The site on PhnG, a subunit of alpha-D-ribose 1-methylphosphonate 5-triphosphate synthase, poses a mixed chemical problem. Its helices set greasy leucines among charged glutamates and arginines, while a neighboring proline-containing loop offers backbone groups that need hydrogen-bond partners. A binder has to make up for the water it displaces from those polar groups.

The target sequence is: MVKYPDIDTTEHPMSDPSAPVSPASSLSSTRRAWMGVLARTPRADLEASLQRALNGAPLPAFDWLRPPEIGLAMVRGRIGGSGDAFNLGEATVTRATLRLREPVANAPVGIACHLGRDRRRAELAALADALLQLPQHHPDLHVQLIEPLAARIEAARAVRRQDTADTRVEFFTMVRGD

The starting antibody Fv is: VH: QVQLQESGPGLVKPSETLSLTCTVSGFSISGDTLHWVRQAPGKGLEWLGVIKNKNDAYYNTPFTSRLTISVDTSKNQFSLKLSSVTAADTAVYYCARTDPSGNTHWGQGTLVTVSS VL: EIVLTQSPDFQSVTPKEKVTITCRASQSVSTYFHWYQQKPDQSPKLLIKHATELISGIPSRFSGSGSGTDFTLTINSLEAEDAATYYCQQTLLAPVTFGQGTKLEIK

Folding the sequences together gives this model.
Amino acid sequence: MVKYPDIDTTEHPMSDPSAPVSPASSLSSTRRAWMGVLARTPRADLEASLQRALNGAPLPAFDWLRPPEIGLAMVRGRIGGSGDAFNLGEATVTRATLRLREPVANAPVGIACHLGRDRRRAELAALADALLQLPQHHPDLHVQLIEPLAARIEAARAVRRQDTADTRVEFFTMVRGD
Amino acid sequence: QVQLQESGPGLVKPSETLSLTCTVSGFSISGDTLHWVRQAPGKGLEWLGVIKNKNDAYYNTPFTSRLTISVDTSKNQFSLKLSSVTAADTAVYYCARTDPSGNTHWGQGTLVTVSS
Amino acid sequence: EIVLTQSPDFQSVTPKEKVTITCRASQSVSTYFHWYQQKPDQSPKLLIKHATELISGIPSRFSGSGSGTDFTLTINSLEAEDAATYYCQQTLLAPVTFGQGTKLEIK
């Protein structure tokens, strides 16, 4: 099992702190947002949404830079949301990185990371991240894939905030998943 | 009743451009995934390419330099142009569309013979 | 390119018997996998989409199973009209590819 860099759970638990391979210094805020949606989307939802968005069109050819890989990452948290970060424990994380073969100039690199052990989920998320970087695909994919998934995630967050409002506890379950 | 109908010349001379049009009736092709597939006599199915939206086309590798697929949503048609044809391009050519439910519907096919 | 290999290439079968056709992909295609039937002088007809989803109007004797690299088309009680060539297809990656075909004949 591969050991990953630590994960900060306070706002973007699966926002990739290990940084994308392609940009020299940082992710755009727009890309960080859709990567966060993809990272929190279960495989079934991701597969169904991607199937609908592609609707029989195939993905372009790609190469694995890092095939889907299951590893451990240290989870960090902050007491009261504002204290110093401390280690909460380890979480199982699956990561994948691919590069589309076209366009030859500026070929997109897709990056995925999620809490869990689902290699196929990571593959699908990395493919979606790569396709969203293509200007000819981005508008339709954002509307058909990202916006519905983001709304579903936000609805789930609203329910969770209501359930925990009295305690003001946000926590992430430390599960070594299968 | 949904119908796809291929149309174009049945005979094309070597080195010329094969041009086919698929006309769809019954439903708008806007938002569909549109395919061209061919089958040489006595052989299996060979995918040529697909187009989704006007700018999102994918072509089979042997054809990337000589195949163009285009869409005309105002006429509810999509087209295939294959340049520099040879006898090896003799086949039945099928158009097909995948509707929003993911079901693929095929035309009846048109035989194109490449011969002098 | 993902190669799909069907087995058998040809099968002669008695009516009412069970028929199994397999297709192996050279790499995982998940469930982006479909089965087609083609009768002589006809266009291909979609039988099963996404590995297991039977198309409306196709008889329930047809079924599909599998995910990843190994897929199976089953005809539980063969009818005379099922004599045809059957093709598997993957649509995960460009180029879209078909298997070489399985010709099914009735004894």
């Amino acid at each position: 099992m591969v050991k990953y860099p630590d994960i900060d759970t306070t706002e973007h638990p699966m926002s990739d702190p290990s940084a994308p391979v392609s940009p020299a210094s940082s992710l755009s805020s727009t890309r960080r947002a859709w990567m966060g949606v993809l990272a929190r989307t279960p495989r079934a939802d991701l597969e169904a949404s991607l199937q609908r968005a592609l609707n029989g069109a195939p993905l372009p050819a790609f190469d694995w830079l890092r095939p889907p890989e299951i590893g451990l990452a240290m989870v960090r948290g902050r007491i009261g949301g504002s204290g110093d970060a401390f280690n909460l424990g380890e979480a199982t994380v699956t990561r994948a990185t691919l590069r589309l073969r076209e366009p030859v100039a500026n070929a997109p690199v897709g990056i995925a990371c999620h809490l869990g052990r689902d290699r196929r989920r990571a593959e699908l998320a990395a493919l979606a991240d790569a396709l969203l970087q293509l200007p000819q695909h981005h508008p339709d994919l954002h509307v058909q894939l990202i916006e519905p998934l983001a709304a579903r995630i936000e609805a789930a967050r609203a329910v969770r905030r209501q359930d925990t409002a009295d305690t003001r506890v946000e926590f992430f379950t430390m599960v070594r998943g299968d | 009743q949904v119908q796809l109908q291929e149309s174009g010349p049945g005979l094309v001379k070597p080195s010329e451009t094969l041009s086919l049009t698929c006309t769809v009736s019954g439903f708008s092709i806007s938002g569909d995934t549109l395919h061209w597939v061919r089958q040489a006599p006595g052989k299996g199915l060979e995918w040529l390419g697909v187009i989704k939206n006007k700018n999102d086309a994918y072509y089979n590798t042997p054809f990337t330099s000589r195949l163009t697929i285009s869409v005309d949503t105002s006429k509810n048609q999509f087209s295939l142009k294959l340049s520099s044809v040879t006898a090896a391009d003799t086949a039945v050519y099928y158009c097909a569309r995948t509707d929003p439910s993911g079901n693929t519907h095929w035309g009846q096919g048109t035989l194109v013979t490449v011969s002098s | 390119e993902i190669v799909l290999t069907q087995s058998p290439d040809f099968q002669s079968v008695t009516p009412k018997e069970k028929v199994t056709i397999t297709c192996r992909a050279s790499q995982s295609v998940s469930t982006y996998f479909h089965w087609y039937q083609q009768k002589p002088d006809q266009s291909p007809k979609l039988l099963i989409k996404h590995a297991t989803e039977l198309i409306s109007g196709i008889p329930s004797r047809f079924s599909g199973s599998g995910s990843g690299t190994d897929f199976t088309l089953t005809i539980n009680s063969l009818e005379a009209e099922d004599a045809a060539t059957y093709y598997c297809q993957q649509t995960l990656l460009a180029p879209v590819t078909f298997g070489q075909g399985t010709k099914l004949e009735i004894k």

Every structure and binding outcome here comes from computation, and none from experiment. Each step is compared with the baseline, the best design up to that point. Binder residues are labeled VH or VL and numbered sequentially along each chain.

## Step 1: VH 33 and VL 92

The variant with T to E at VH position 33 and L to T at VL position 92 shows far poorer predicted binding. In the baseline, VH T33 hydrogen-bonds to the backbone of target N55 and rests against A57, while VL L92 meets target L59 through both backbone and side chain.

The variant cannot be placed reliably. A charge beside the loop or a smaller hydrophobic surface could be responsible, but the two cannot be separated.

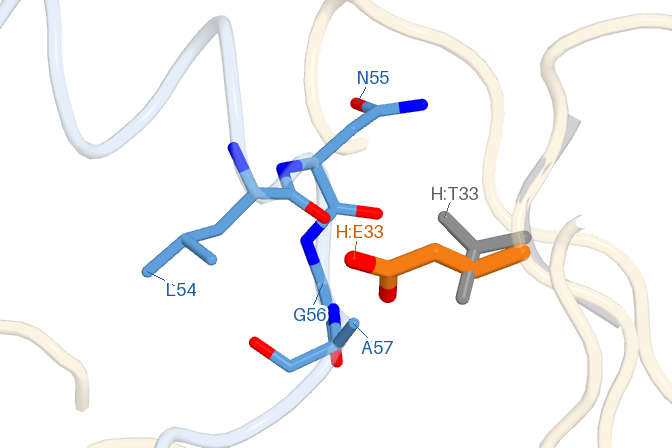
VH T to E at position 33, overlaid on the baseline pose near target N55 and A57, with the old side chain gray, the new one orange and target residues blue. These views use one predicted model apiece and draw its polar contacts as dashes; the text goes by what most predictions agree on, which may be fewer bonds.

## Step 2: VL 32

Once Y to R at VL position 32 is in the sequence, affinity is expected to be lower. The tyrosine lies against target Q51, and a flexible, charged arginine may be a poor substitute for its flat ring. With no dependable structure for the variant, that remains an inference.

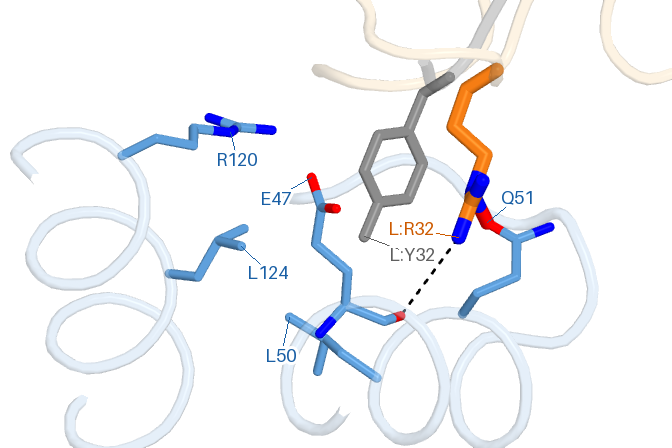
VL Y to R at position 32, with target E47, L50 and Q51.

## Step 3: VH 58 and VL 32

The binder is altered by Y to D at VH position 58 and Y to N at VL position 32. Its modeled grip is thereby greatly loosened. In the baseline, VH Y58 touches target P60 and hydrogen-bonds to H137, while VL Y32 covers target Q51. Swapping both rings for small polar groups plausibly costs packing, though the new binding geometry is uncertain.

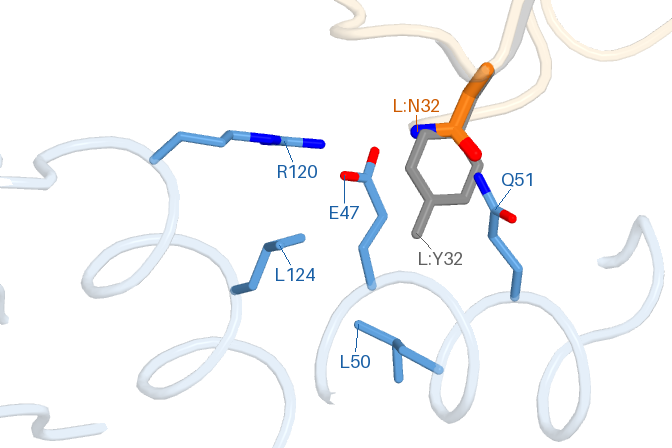
VL Y to N at position 32, overlaid on the baseline pose near target E47, L50 and Q51.

## Step 4: VH 52

With K to V at VH position 52 in place, predicted binding falls sharply. The lysine reaches target A57, which short, branched valine may be unable to do. No trustworthy pose emerges to confirm this.

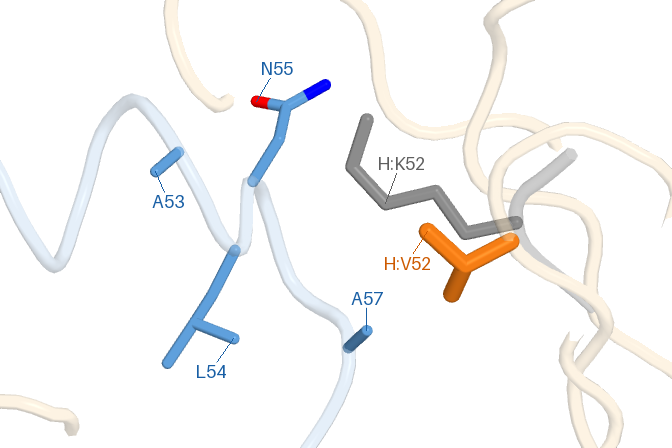
VH K to V at position 52, overlaid on the baseline pose near target A53, L54 and A57.

## Step 5: VH 55

Modeled here is N to F at VH position 55, and it appears to leave binding essentially unaffected. Neither side chain keeps a lasting contact with the target, so the ring seems to have nothing to settle against. A few VL contacts disappear without evident cost, and the starting design remains the baseline.

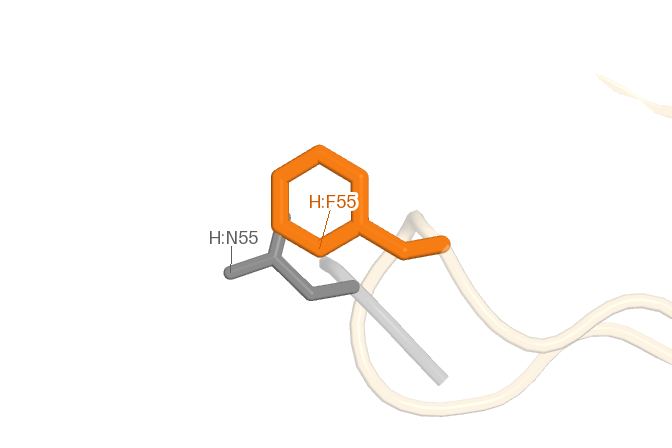
VH N to F at position 55, with no target residue close enough to draw.

## Step 6: VL 92

After L to Y at VL position 92, computed affinity rises far above the baseline. Tyrosine keeps the backbone hydrogen bond and packing with target L59, then extends to E123 and L124 and hydrogen-bonds to E123. A ring with a polar tip seems well matched to a leucine beside a glutamate.

Elsewhere, VH K52 gains a salt bridge to target D140, and VL Y32 bonds to the backbone of target E47, while VL T31 loses its bond to that residue. The edit is carried forward.

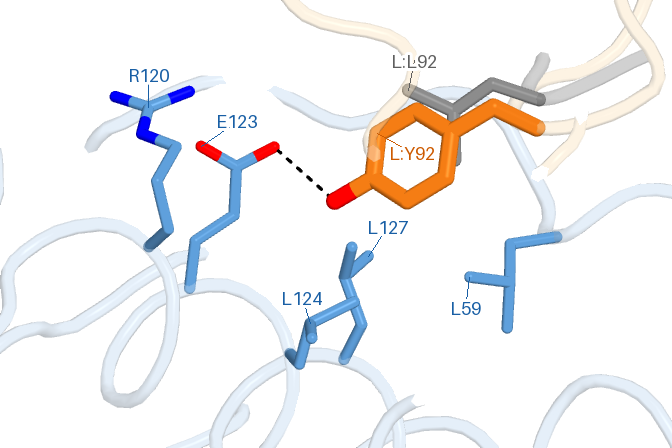
VL L to Y at position 92, with target L59, E123 and L124.

## Step 7: VL 32

The variant with Y to F at VL position 32 shows better predicted binding. Removing the hydroxyl gives up the hydrogen bond to the target E47 backbone, and the ring now sits against target L50 and Q51 instead of E47 and Q51. Hydrophobic contact with the leucine may be worth more than a bond that requires stripping water from the hydroxyl. VL F32 joins the baseline.

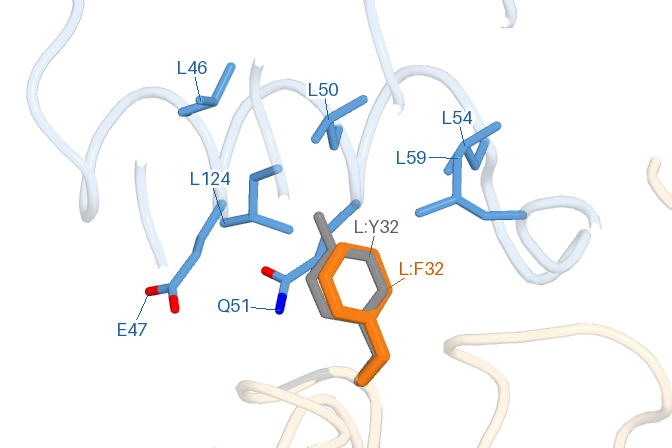
VL Y to F at position 32, with target E47, L50 and Q51.

## Step 8: VL 91

Once T to V at VL position 91 is in the sequence, expected affinity is about the same. These similarly shaped residues both only graze the target loop from G56 to L59, so polarity probably matters little here. The edit is not kept.

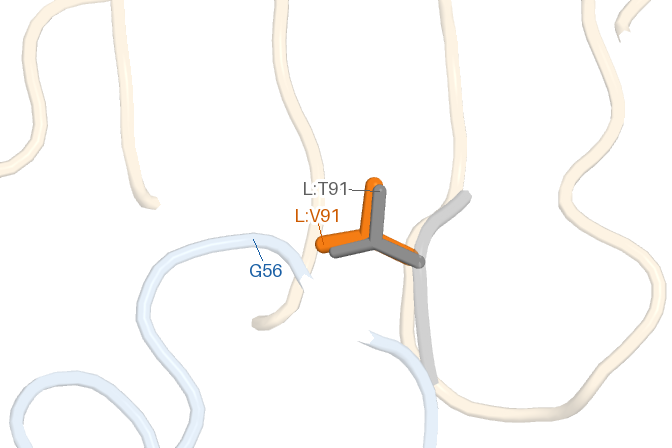
VL T to V at position 91, with target G56.

## Step 9: VL 28 and VL 32

The binder receives S to R at VL position 28 and F to Y at VL position 32, and its predicted grip loosens. Where serine only brushes target R120, arginine presses against it, bringing positive charge close to target R43 and R120. VL Y32 regains its bond to the target E47 backbone and loses contact with L50.

Step 7 already favors phenylalanine over tyrosine, and charge repulsion may add to that cost. Neither edit stays.

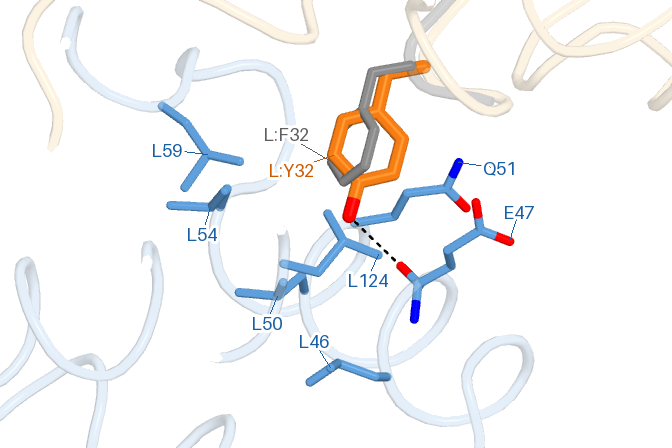
VL F to Y at position 32, with target E47, L50 and Q51.

## Step 10: VH 100 and VL 31

With P to T at VH position 100 and T to H at VL position 31 in place, computed binding stays roughly level. Either residue at VH 100 hardly meets target N55. The histidine trades threonine's side-chain bond to target Q51 for bonds and packing with E47, apparently an even exchange. The baseline stands.

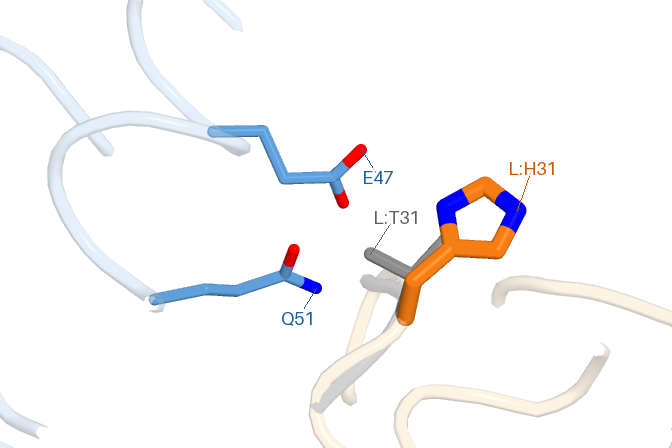
VL T to H at position 31, with target E47 and Q51.

## Step 11: VH 56 and VL 94

This model combines D to E at VH position 56 with A to K at VL position 94, and binding appears largely unaffected. VH E56 loses the aspartate's hydrogen bond and packing with target H137. VL K94 keeps alanine's loop contacts and adds a salt bridge to target E102. Gain and loss may cancel, and neither edit is retained.

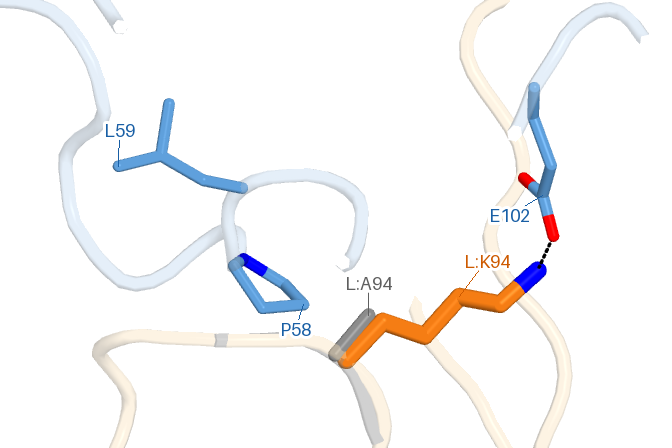
VL A to K at position 94, with target P58, L59 and E102.

## Step 12: VL 94

With A to S at VL position 94, predicted affinity stays about level with the baseline. Serine, like alanine and lysine, touches target P58 and forms a backbone hydrogen bond with L59. That reliance on the main chain may explain the position's tolerance. Alanine stays.

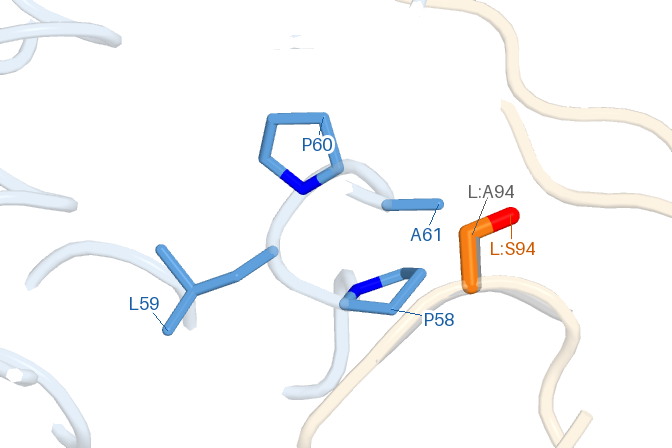
VL A to S at position 94, with target P58, L59 and P60.

## Step 13: VH 33 and VL 28

The variant with T to F at VH position 33 and S to W at VL position 28 shows essentially unchanged predicted binding. VH F33 lies against target L54, N55 and A57 but gives up threonine's hydrogen bond. VL W28 covers target R120, E123 and L124, well beyond serine's reach.

Meanwhile, VH D56 loses its hold on target H137. Such losses may offset the extra packing, and the pair is set aside.

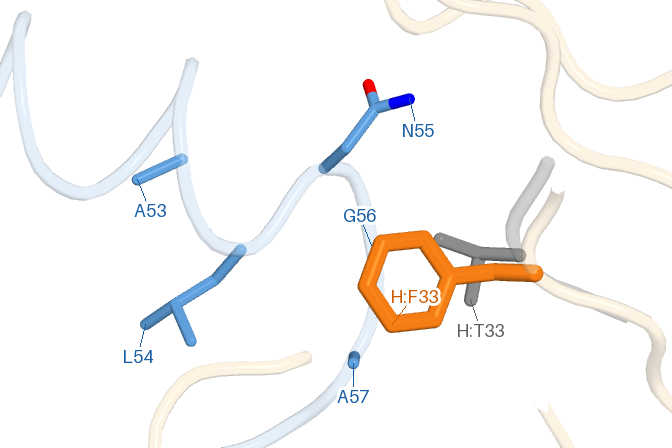
VH T to F at position 33, with target L54, N55 and A57.

## Step 14: VH 56 and VL 30

Once D to I at VH position 56 and S to F at VL position 30 are in the sequence, affinity is predicted to be higher. VH I56 gives up a hydrogen bond to target H137 and nestles against both Q136 and H137. VL F30 replaces a hydrogen bond to target E47 with packing across E47, R120, E123 and L124.

Even charged side chains have carbon stretches that a nonpolar group can cover, which may explain the gain, though neither edit can be credited alone. Both are kept.

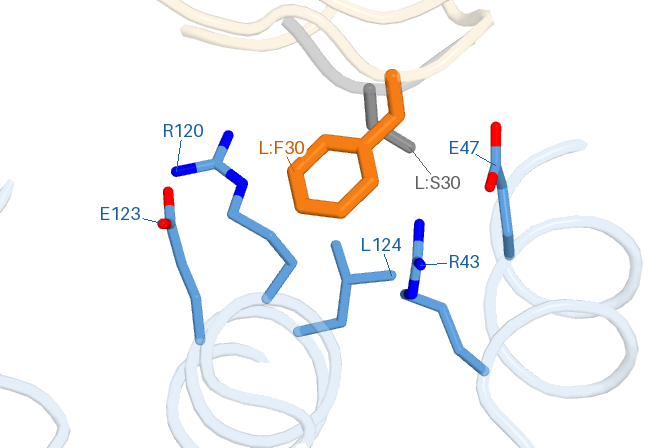
VL S to F at position 30, with target E47, R120, E123 and L124.

## What this target wants

The best design comes from step 14 and carries VH I56 with VL F30, F32 and Y92. It is predicted to bind far better than the start, through a confidently modeled interface.

Its sequence is: VH: QVQLQESGPGLVKPSETLSLTCTVSGFSISGDTLHWVRQAPGKGLEWLGVIKNKNIAYYNTPFTSRLTISVDTSKNQFSLKLSSVTAADTAVYYCARTDPSGNTHWGQGTLVTVSS VL: EIVLTQSPDFQSVTPKEKVTITCRASQSVFTFFHWYQQKPDQSPKLLIKHATELISGIPSRFSGSGSGTDFTLTINSLEAEDAATYYCQQTYLAPVTFGQGTKLEIK

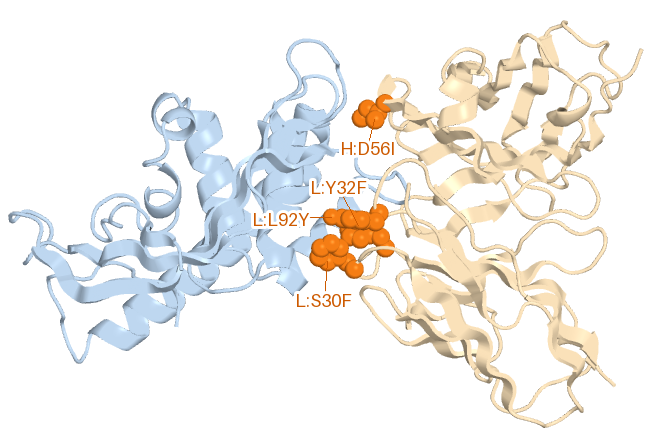
The final complex, with the target pale blue, the binder pale orange and side chains that differ from the start as orange spheres.

Against the target's helices, the predictions favor aromatic rings: tyrosine at VL 92, where a hydroxyl can reach target E123, and phenylalanine at VL 32, beside target L50. Phenylalanine at VL 30 and isoleucine at VH 56 are favored as a pair.

Along the loop, the best model keeps backbone bonds from VL 92 and 94 to target L59, and hydrogen bonds from VH T33 and D99 to target N55. It also retains a long lysine at VH 52, reaching target D140, and a tyrosine at VH 58, over target P58 and P60.

The predictions argue against shortening VH 52 to valine or removing the ring at VL 32. Less certainly, since these edits come paired with others, they disfavor acids at VH 33 and 58, threonine at VL 92, and positive charge at VL 28 beside the target's arginines.